# Fitting a nanobody to a sigma-70 factor

A tryptophan presents its broad, flat ring on a helical surface of our target, an RNA polymerase sigma-70 factor from Bacteroidota. Around it lies a mixture of nonpolar and charged side chains. The binder is a 123-residue nanobody, and every structure and outcome here is a computational prediction, with no assay behind it.

Target sequence (possibly a single domain): MADHFNEIYTSFYRKSFLFVKSYVHDDMVAEDIVSDSLIKIWEKMKQEETGPIAPLLFTILKNASLDHLKHEAVKHNAHRHISNYFTRELEIRISTLQSCNPEEVFSSEVKQIVRDTLSSLPEKTRQVFEMSRFEGKPYKEIAADLGISVKGIEYHISRAVGELRVALKDYLPLWFCILHGF

Starting nanobody: DVQLVESGGGLVQAGGSLRLSCAASGFTSRLLVMYWGRQAPGKGREWVSGIRLSTGSTYYASSVKGRFTISRDNAKNTLYLQMNNLKPEDTALYYCATLALSGGSRRRFLEYWGQGTQVTVSS

Numbering is sequential along each chain, with no antibody scheme applied. The target's tryptophan is Trp42, and the starting design meets the surrounding site with its three binding loops (CDR1 to CDR3) and part of its framework. Each step applies script-chosen substitutions to the baseline, the best design so far.

## Step 1: V33M+R107M

Q: Binder Val33 in CDR1 rests against target Trp42, while Arg107 in CDR3 grazes target Tyr9. Could V33M+R107M tighten the hold?

A: No, the predicted hold is far looser. No reliable bound arrangement emerges, so there are no contacts to show which methionine is responsible.

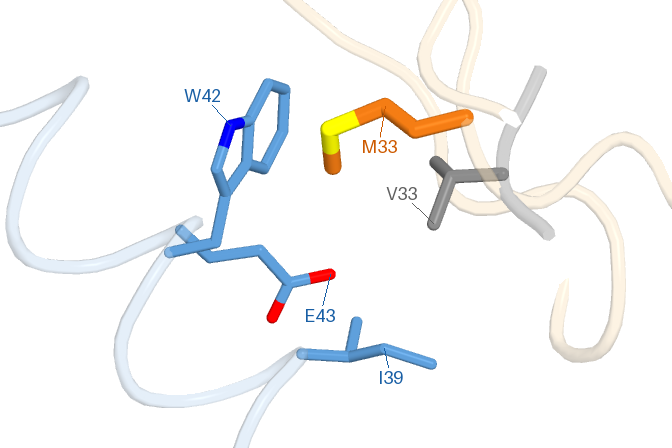
V33M beside target Ile39, Trp42 and Glu43, with the old side chain gray, the new one orange and target residues blue. The close-ups each come from a single predicted structure, whose polar contacts are dashed; some don't hold up in repeat predictions, and the text doesn't count them.

## Step 2: R106H

Q: Binder Arg106 in CDR3 makes no lasting contact with the target. Is the R106H variant a stronger binder than the baseline?

A: No, it is predicted to be equivalent, and the baseline stays. Histidine also stays clear of the target, which probably explains the indifference.

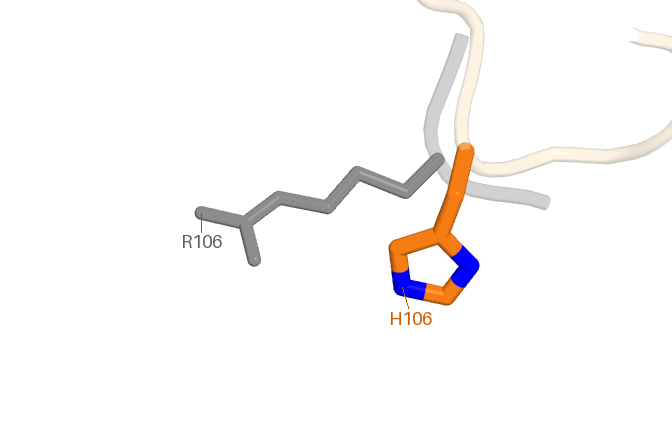
R106H, with no target residue near enough to draw.

## Step 3: V33M+R52Q

Q: Binder Val33 touches target Trp42. Arg52 in CDR2 forms a salt bridge with target Glu43 and lies against Ile39 and the like-charged Lys40. Does V33M+R52Q give the target a stronger partner?

A: No, a far weaker one is predicted, with no convincing placement. Glutamine cannot form the salt bridge, but V33M has now appeared in two such results, so either substitution could be responsible.

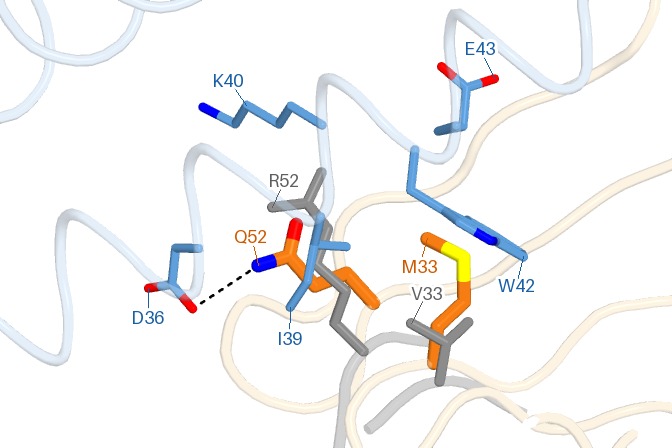
V33M+R52Q with target Asp36, Ile39, Lys40, Trp42 and Glu43.

## Step 4: Y59S

Q: Binder Tyr59 in CDR2 only brushes target Glu43. Could Y59S give a tighter hold?

A: Yes, the computed hold is tighter, and Y59S joins the baseline. Ser59 lightly touches target Gln47, and binder Arg52 loses its close charge encounter with target Lys40. Removing a bulky ring may let the neighboring residues settle more comfortably.

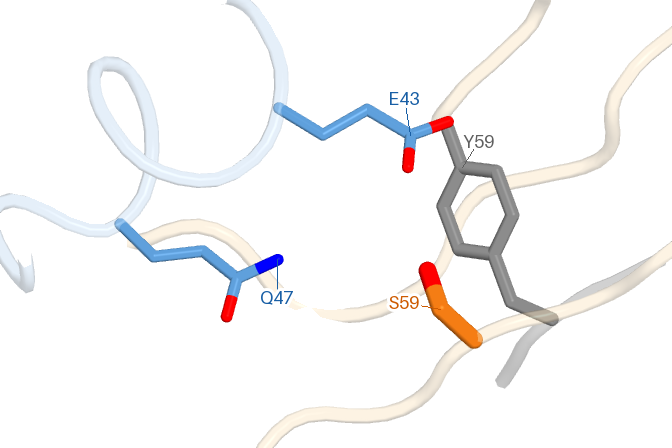
Y59S with target Glu43 and Gln47.

## Step 5: R52N+F109L

Q: Binder Arg52 now forms salt bridges with target Asp36 and Glu43 and touches Ile39. Phe109 in CDR3 nestles against target Phe5, Asn6 and Tyr9. Is R52N+F109L a stronger binder?

A: No, it is predicted to be far weaker, and its position on the target is uncertain. Short, neutral asparagine cannot replace the salt bridges, and leucine has no ring. Both losses may contribute.

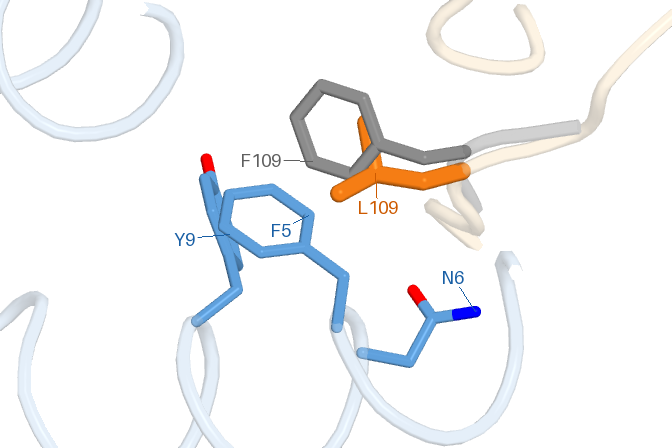
F109L with target Phe5, Asn6 and Tyr9.

## Step 6: F109L

Q: Besides its packing, binder Phe109 has a backbone hydrogen bond to target Asn6. Does F109L alone give the target a stronger partner?

A: No, the modelled partner is weaker. Leucine keeps the hydrogen bond and still meets target Phe5 and Tyr9, but no longer packs against Asn6. A flat ring probably fits this aromatic patch better. The drop is smaller than in step 5, suggesting that R52N does harm of its own there.

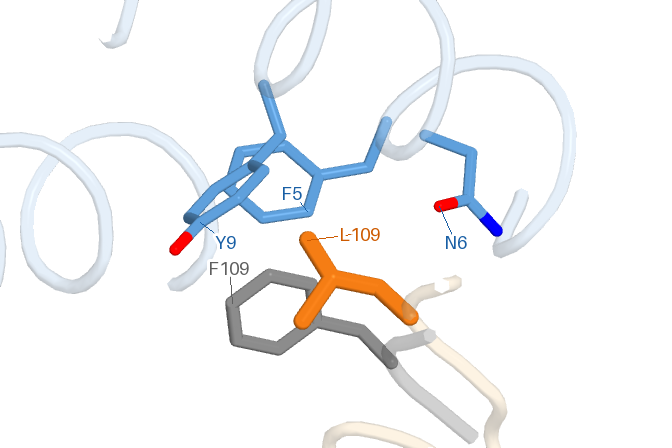
F109L among target Phe5, Asn6 and Tyr9.

## Step 7: V33T+S59E

Q: Binder Val33 leans on target Trp42, and binder Ser59 skims target Gln47. Could V33T+S59E tighten the hold?

A: No, a looser hold is predicted. Thr33 still touches target Trp42. Glu59 gains a hydrogen bond to target Gln47 but brings its negative charge near Glu43, and binder Arg52 again approaches the charge of target Lys40. Repulsion is a plausible cause, though threonine's polarity could also cost something.

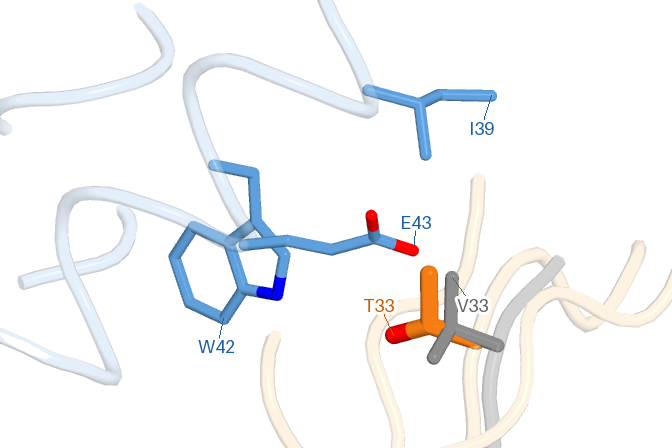
V33T with target Ile39, Trp42 and Glu43.

## Step 8: V33Y+R52Y

Q: Binder Val33 contacts only Trp42 on the target, while binder Arg52 pairs with target Asp36 and Glu43 and touches Ile39. Is V33Y+R52Y a stronger binder?

A: Yes, it is predicted to be stronger and becomes the baseline. Tyr33 spreads across target Ile39, Trp42 and Glu43, and Tyr52 covers target Asp36, Ile39, Lys40 and Glu43. Both hydrogen-bond to Glu43. Binder Arg30 also gains a salt bridge to target Asp32, and binder Ser54 a hydrogen bond to target Asp36. Together, broader packing and new polar contacts seem to outweigh arginine's lost salt bridges.

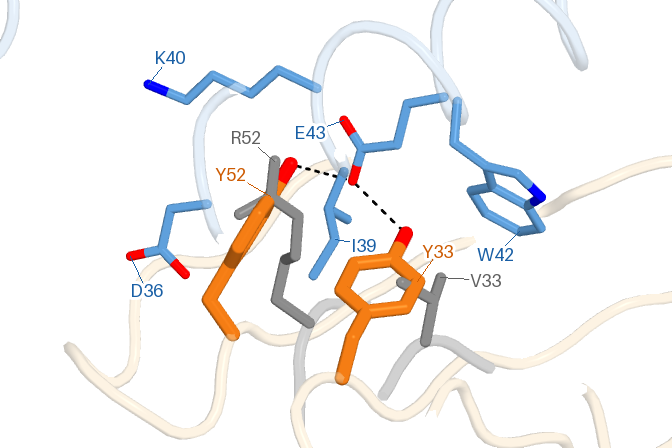
V33Y+R52Y with target Asp36, Ile39, Lys40, Trp42 and Glu43.

## Step 9: Y35W+L99W

Q: Binder Tyr35 in CDR1 and Leu99 in CDR3 both meet target Trp42, and the leucine also touches target Ile39. Does Y35W+L99W make a stronger partner?

A: No, an equivalent one is predicted, and neither substitution is kept. Both new rings contact target Trp42. Trp99 reaches target Ala2 and Phe5 but gives up Ile39, so gains and losses may cancel.

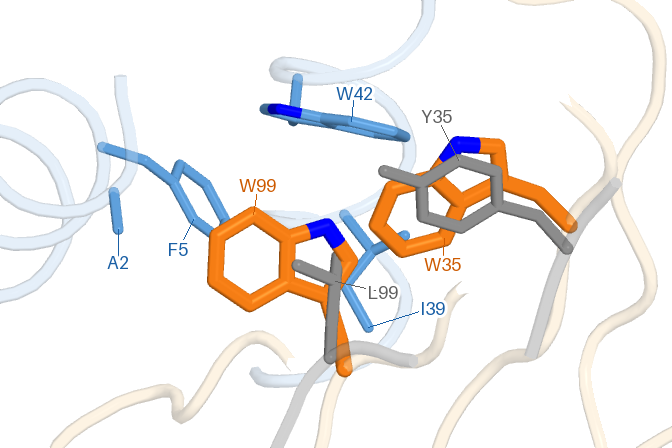
Y35W+L99W with target Ala2, Phe5, Ile39 and Trp42.

## Step 10: Y33R

Q: Binder Tyr33 lies over target Ile39, Trp42 and Glu43, hydrogen-bonding to the last. Could Y33R give a tighter hold?

A: No, the computed hold is far looser, with no dependable bound structure. Arginine could in principle pair with the glutamate, but charge apparently cannot replace the ring's fit on this partly nonpolar surface.

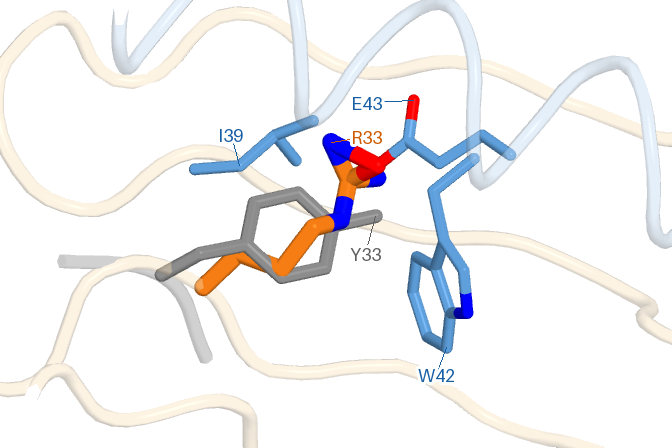
Y33R with target Ile39, Trp42 and Glu43.

## Step 11: Y52L+E111R

Q: Binder Tyr52 spans target Asp36, Ile39, Lys40 and Glu43. Glu111 in CDR3 now only grazes target Trp42 and Lys46. Is Y52L+E111R a stronger binder?

A: No, it is predicted to be far weaker. Leu52 reaches only target Asp36 and Ile39, and the hydrogen bond to Glu43 is gone. Arg111 gains a salt bridge to target Asp3. Losing the tyrosine is a likely cost, although the charge reversal may contribute.

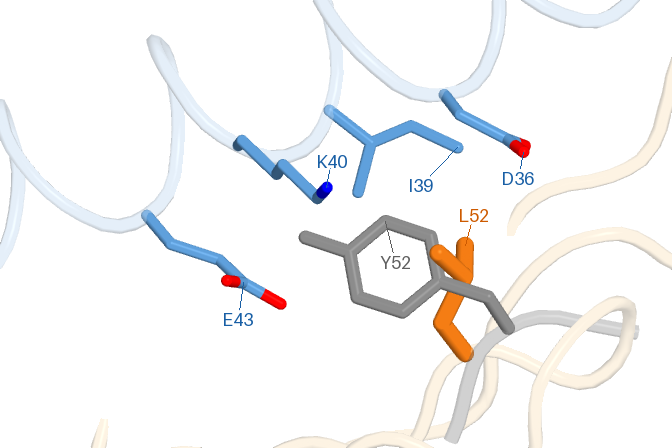
Y52L with target Asp36, Ile39, Lys40 and Glu43.

## Step 12: Y52W+R108K

Q: Binder Tyr52 hydrogen-bonds to target Glu43, while Arg108 in CDR3 forms a salt bridge with target Asp3 and rests on Asn6. Does Y52W+R108K give the target a stronger partner?

A: No, the modelled partner is far weaker. Trp52 covers the same residues as tyrosine but lacks its hydrogen bond, and binder Ser54 loses its bond to target Asp36. Lys108 merely brushes target Asn6. The lost polar contacts probably matter, though the two substitutions cannot be separated here.

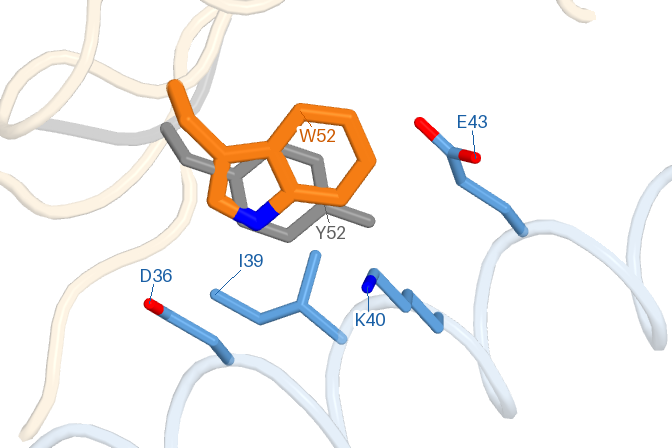
Y52W with target Asp36, Ile39, Lys40 and Glu43.

## Step 13: R108N

Q: Binder Arg108 pairs with target Asp3 and touches Asn6. Could R108N tighten the hold?

A: No, the predicted hold stays similar, and arginine remains. Asn108 skims target Asn6 and Thr10, while binder Arg107 settles against target Tyr13. The salt bridge looks dispensable or easily compensated, which points toward Y52W as the larger problem in step 12.

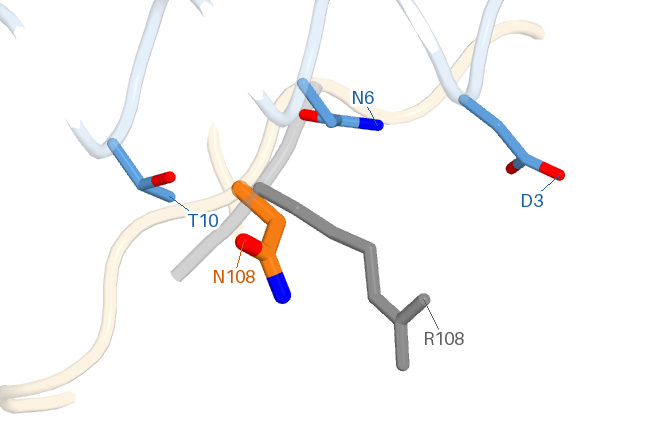
R108N with target Asp3, Asn6 and Thr10.

## Step 14: Y52R

Q: Binder Tyr52 packs along target Asp36, Ile39, Lys40 and Glu43. Is Y52R, which restores the starting residue, a stronger binder?

A: No, it is predicted to be weaker. Arginine regains salt bridges to target Asp36 and Glu43 but sits near positive Lys40. Binder Leu32 and Ser54 lose their respective contacts with target Ile39 and Asp36. Tyrosine therefore helps in its own right, perhaps because a neutral ring suits a surface of mixed charge.

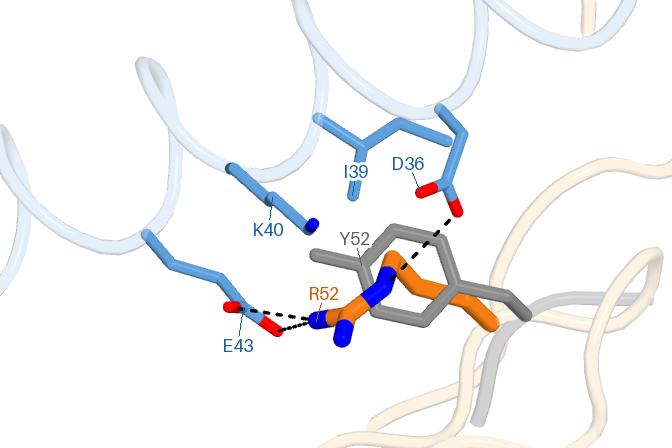
Y52R with target Asp36, Ile39, Lys40 and Glu43.

## Step 15: Y33R+Y52W

Q: Binder Tyr33 and Tyr52 both cover target Ile39 and hydrogen-bond to Glu43. Does Y33R+Y52W make a stronger partner?

A: No, a far weaker one is predicted, with no settled placement. Y33R alone behaves this way, so it may be explanation enough, and tryptophan offers no rescue.

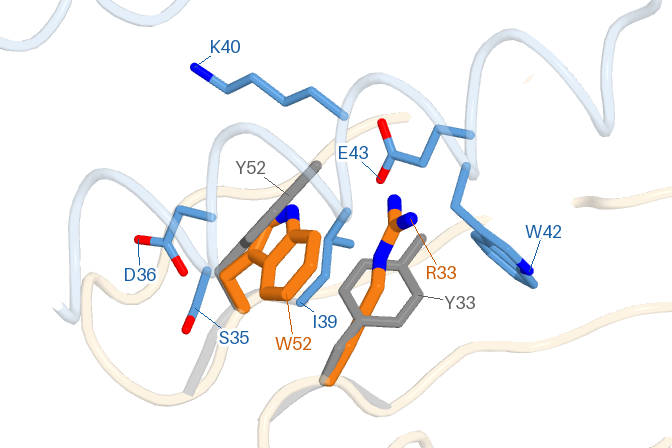
Y33R+Y52W laid onto the baseline's pose, with target Ser35, Asp36, Ile39, Lys40, Trp42 and Glu43.

## Step 16: L32Q

Q: Binder Leu32 in CDR1 sits against target Ile39. Could L32Q give a tighter hold?

A: No, the computed hold is similar, and leucine stays. Gln32 lightly touches target Ser35, Asp36 and Ile39. Binder Arg30 loses its salt bridge to target Asp32, while binder Arg107 picks up target Tyr13. These peripheral contacts may simply trade off.

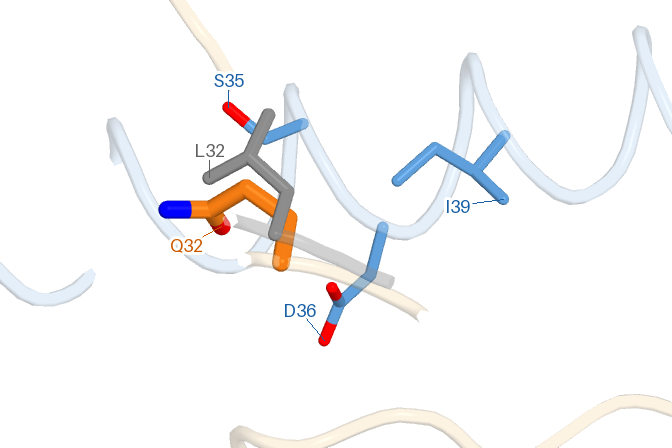
L32Q with target Ser35, Asp36 and Ile39.

## Step 17: S54G+F109L

Q: Binder Ser54 in CDR2 hydrogen-bonds to target Asp36, and binder Phe109 now contacts target Phe5, Tyr9 and Ile39. Is S54G+F109L a stronger binder?

A: No, it is predicted to be weaker. Gly54 makes no lasting contact, and Leu109 keeps only target Phe5 and the backbone bond to Asn6. New hydrogen bonds link binder Thr55 to target Asp36 and binder Arg107 to target Tyr13, without making up the difference. Given step 6, the missing ring probably contributes.

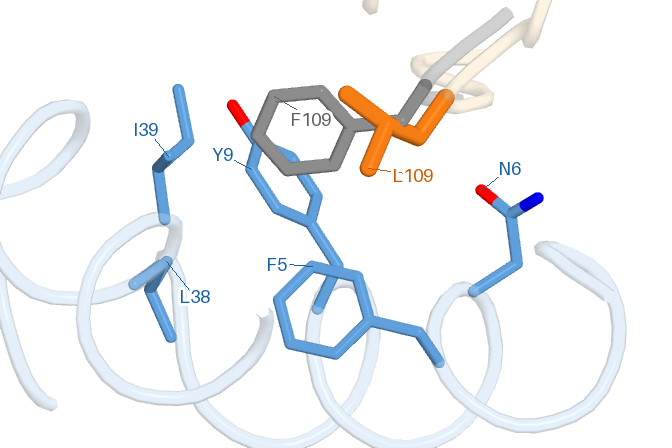
F109L with target Phe5, Asn6, Tyr9, Leu38 and Ile39.

## The resulting design

The best design is the step 8 baseline, carrying V33Y+R52Y+Y59S. It is predicted to bind far better than the start, with moderate confidence in the modelled interface.

Final nanobody: DVQLVESGGGLVQAGGSLRLSCAASGFTSRLLYMYWGRQAPGKGREWVSGIYLSTGSTSYASSVKGRFTISRDNAKNTLYLQMNNLKPEDTALYYCATLALSGGSRRRFLEYWGQGTQVTVSS

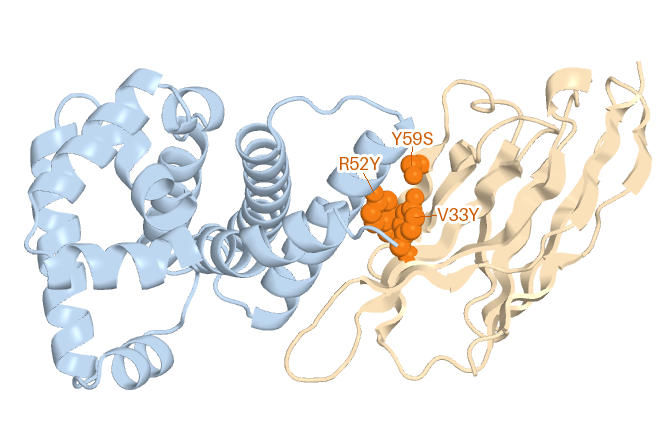
The final complex, with the target pale blue, the binder pale orange and the side chains that differ from the start as orange spheres.

## What this target wants

The predictions favor aromatic rings over the target helix that bears Ile39, Trp42 and Glu43. Tyrosine does best among the residues tried at binder positions 33 and 52, where it combines broad packing with hydrogen bonds to target Glu43. Binder Tyr35, Leu99 and framework Trp47 complete the cover around target Trp42.

At the second patch, around target Phe5 and Tyr9, the predictions favor phenylalanine over leucine at binder position 109. They also favor small, neutral serine at binder position 59, which hydrogen-bonds to target Glu43 in the final model. Binder positions 32, 106 and 108 tolerate the substitutions tried, and tryptophans at 35 and 99 together bring no net gain.

The predictions argue against arginine at binder position 33 and against replacing Tyr52. Methionine at 33 and glutamate at 59 are also suspect, though tested only in pairs. On this surface, well-placed rings with hydrogen-bonding tips appear to be worth more than extra salt bridges.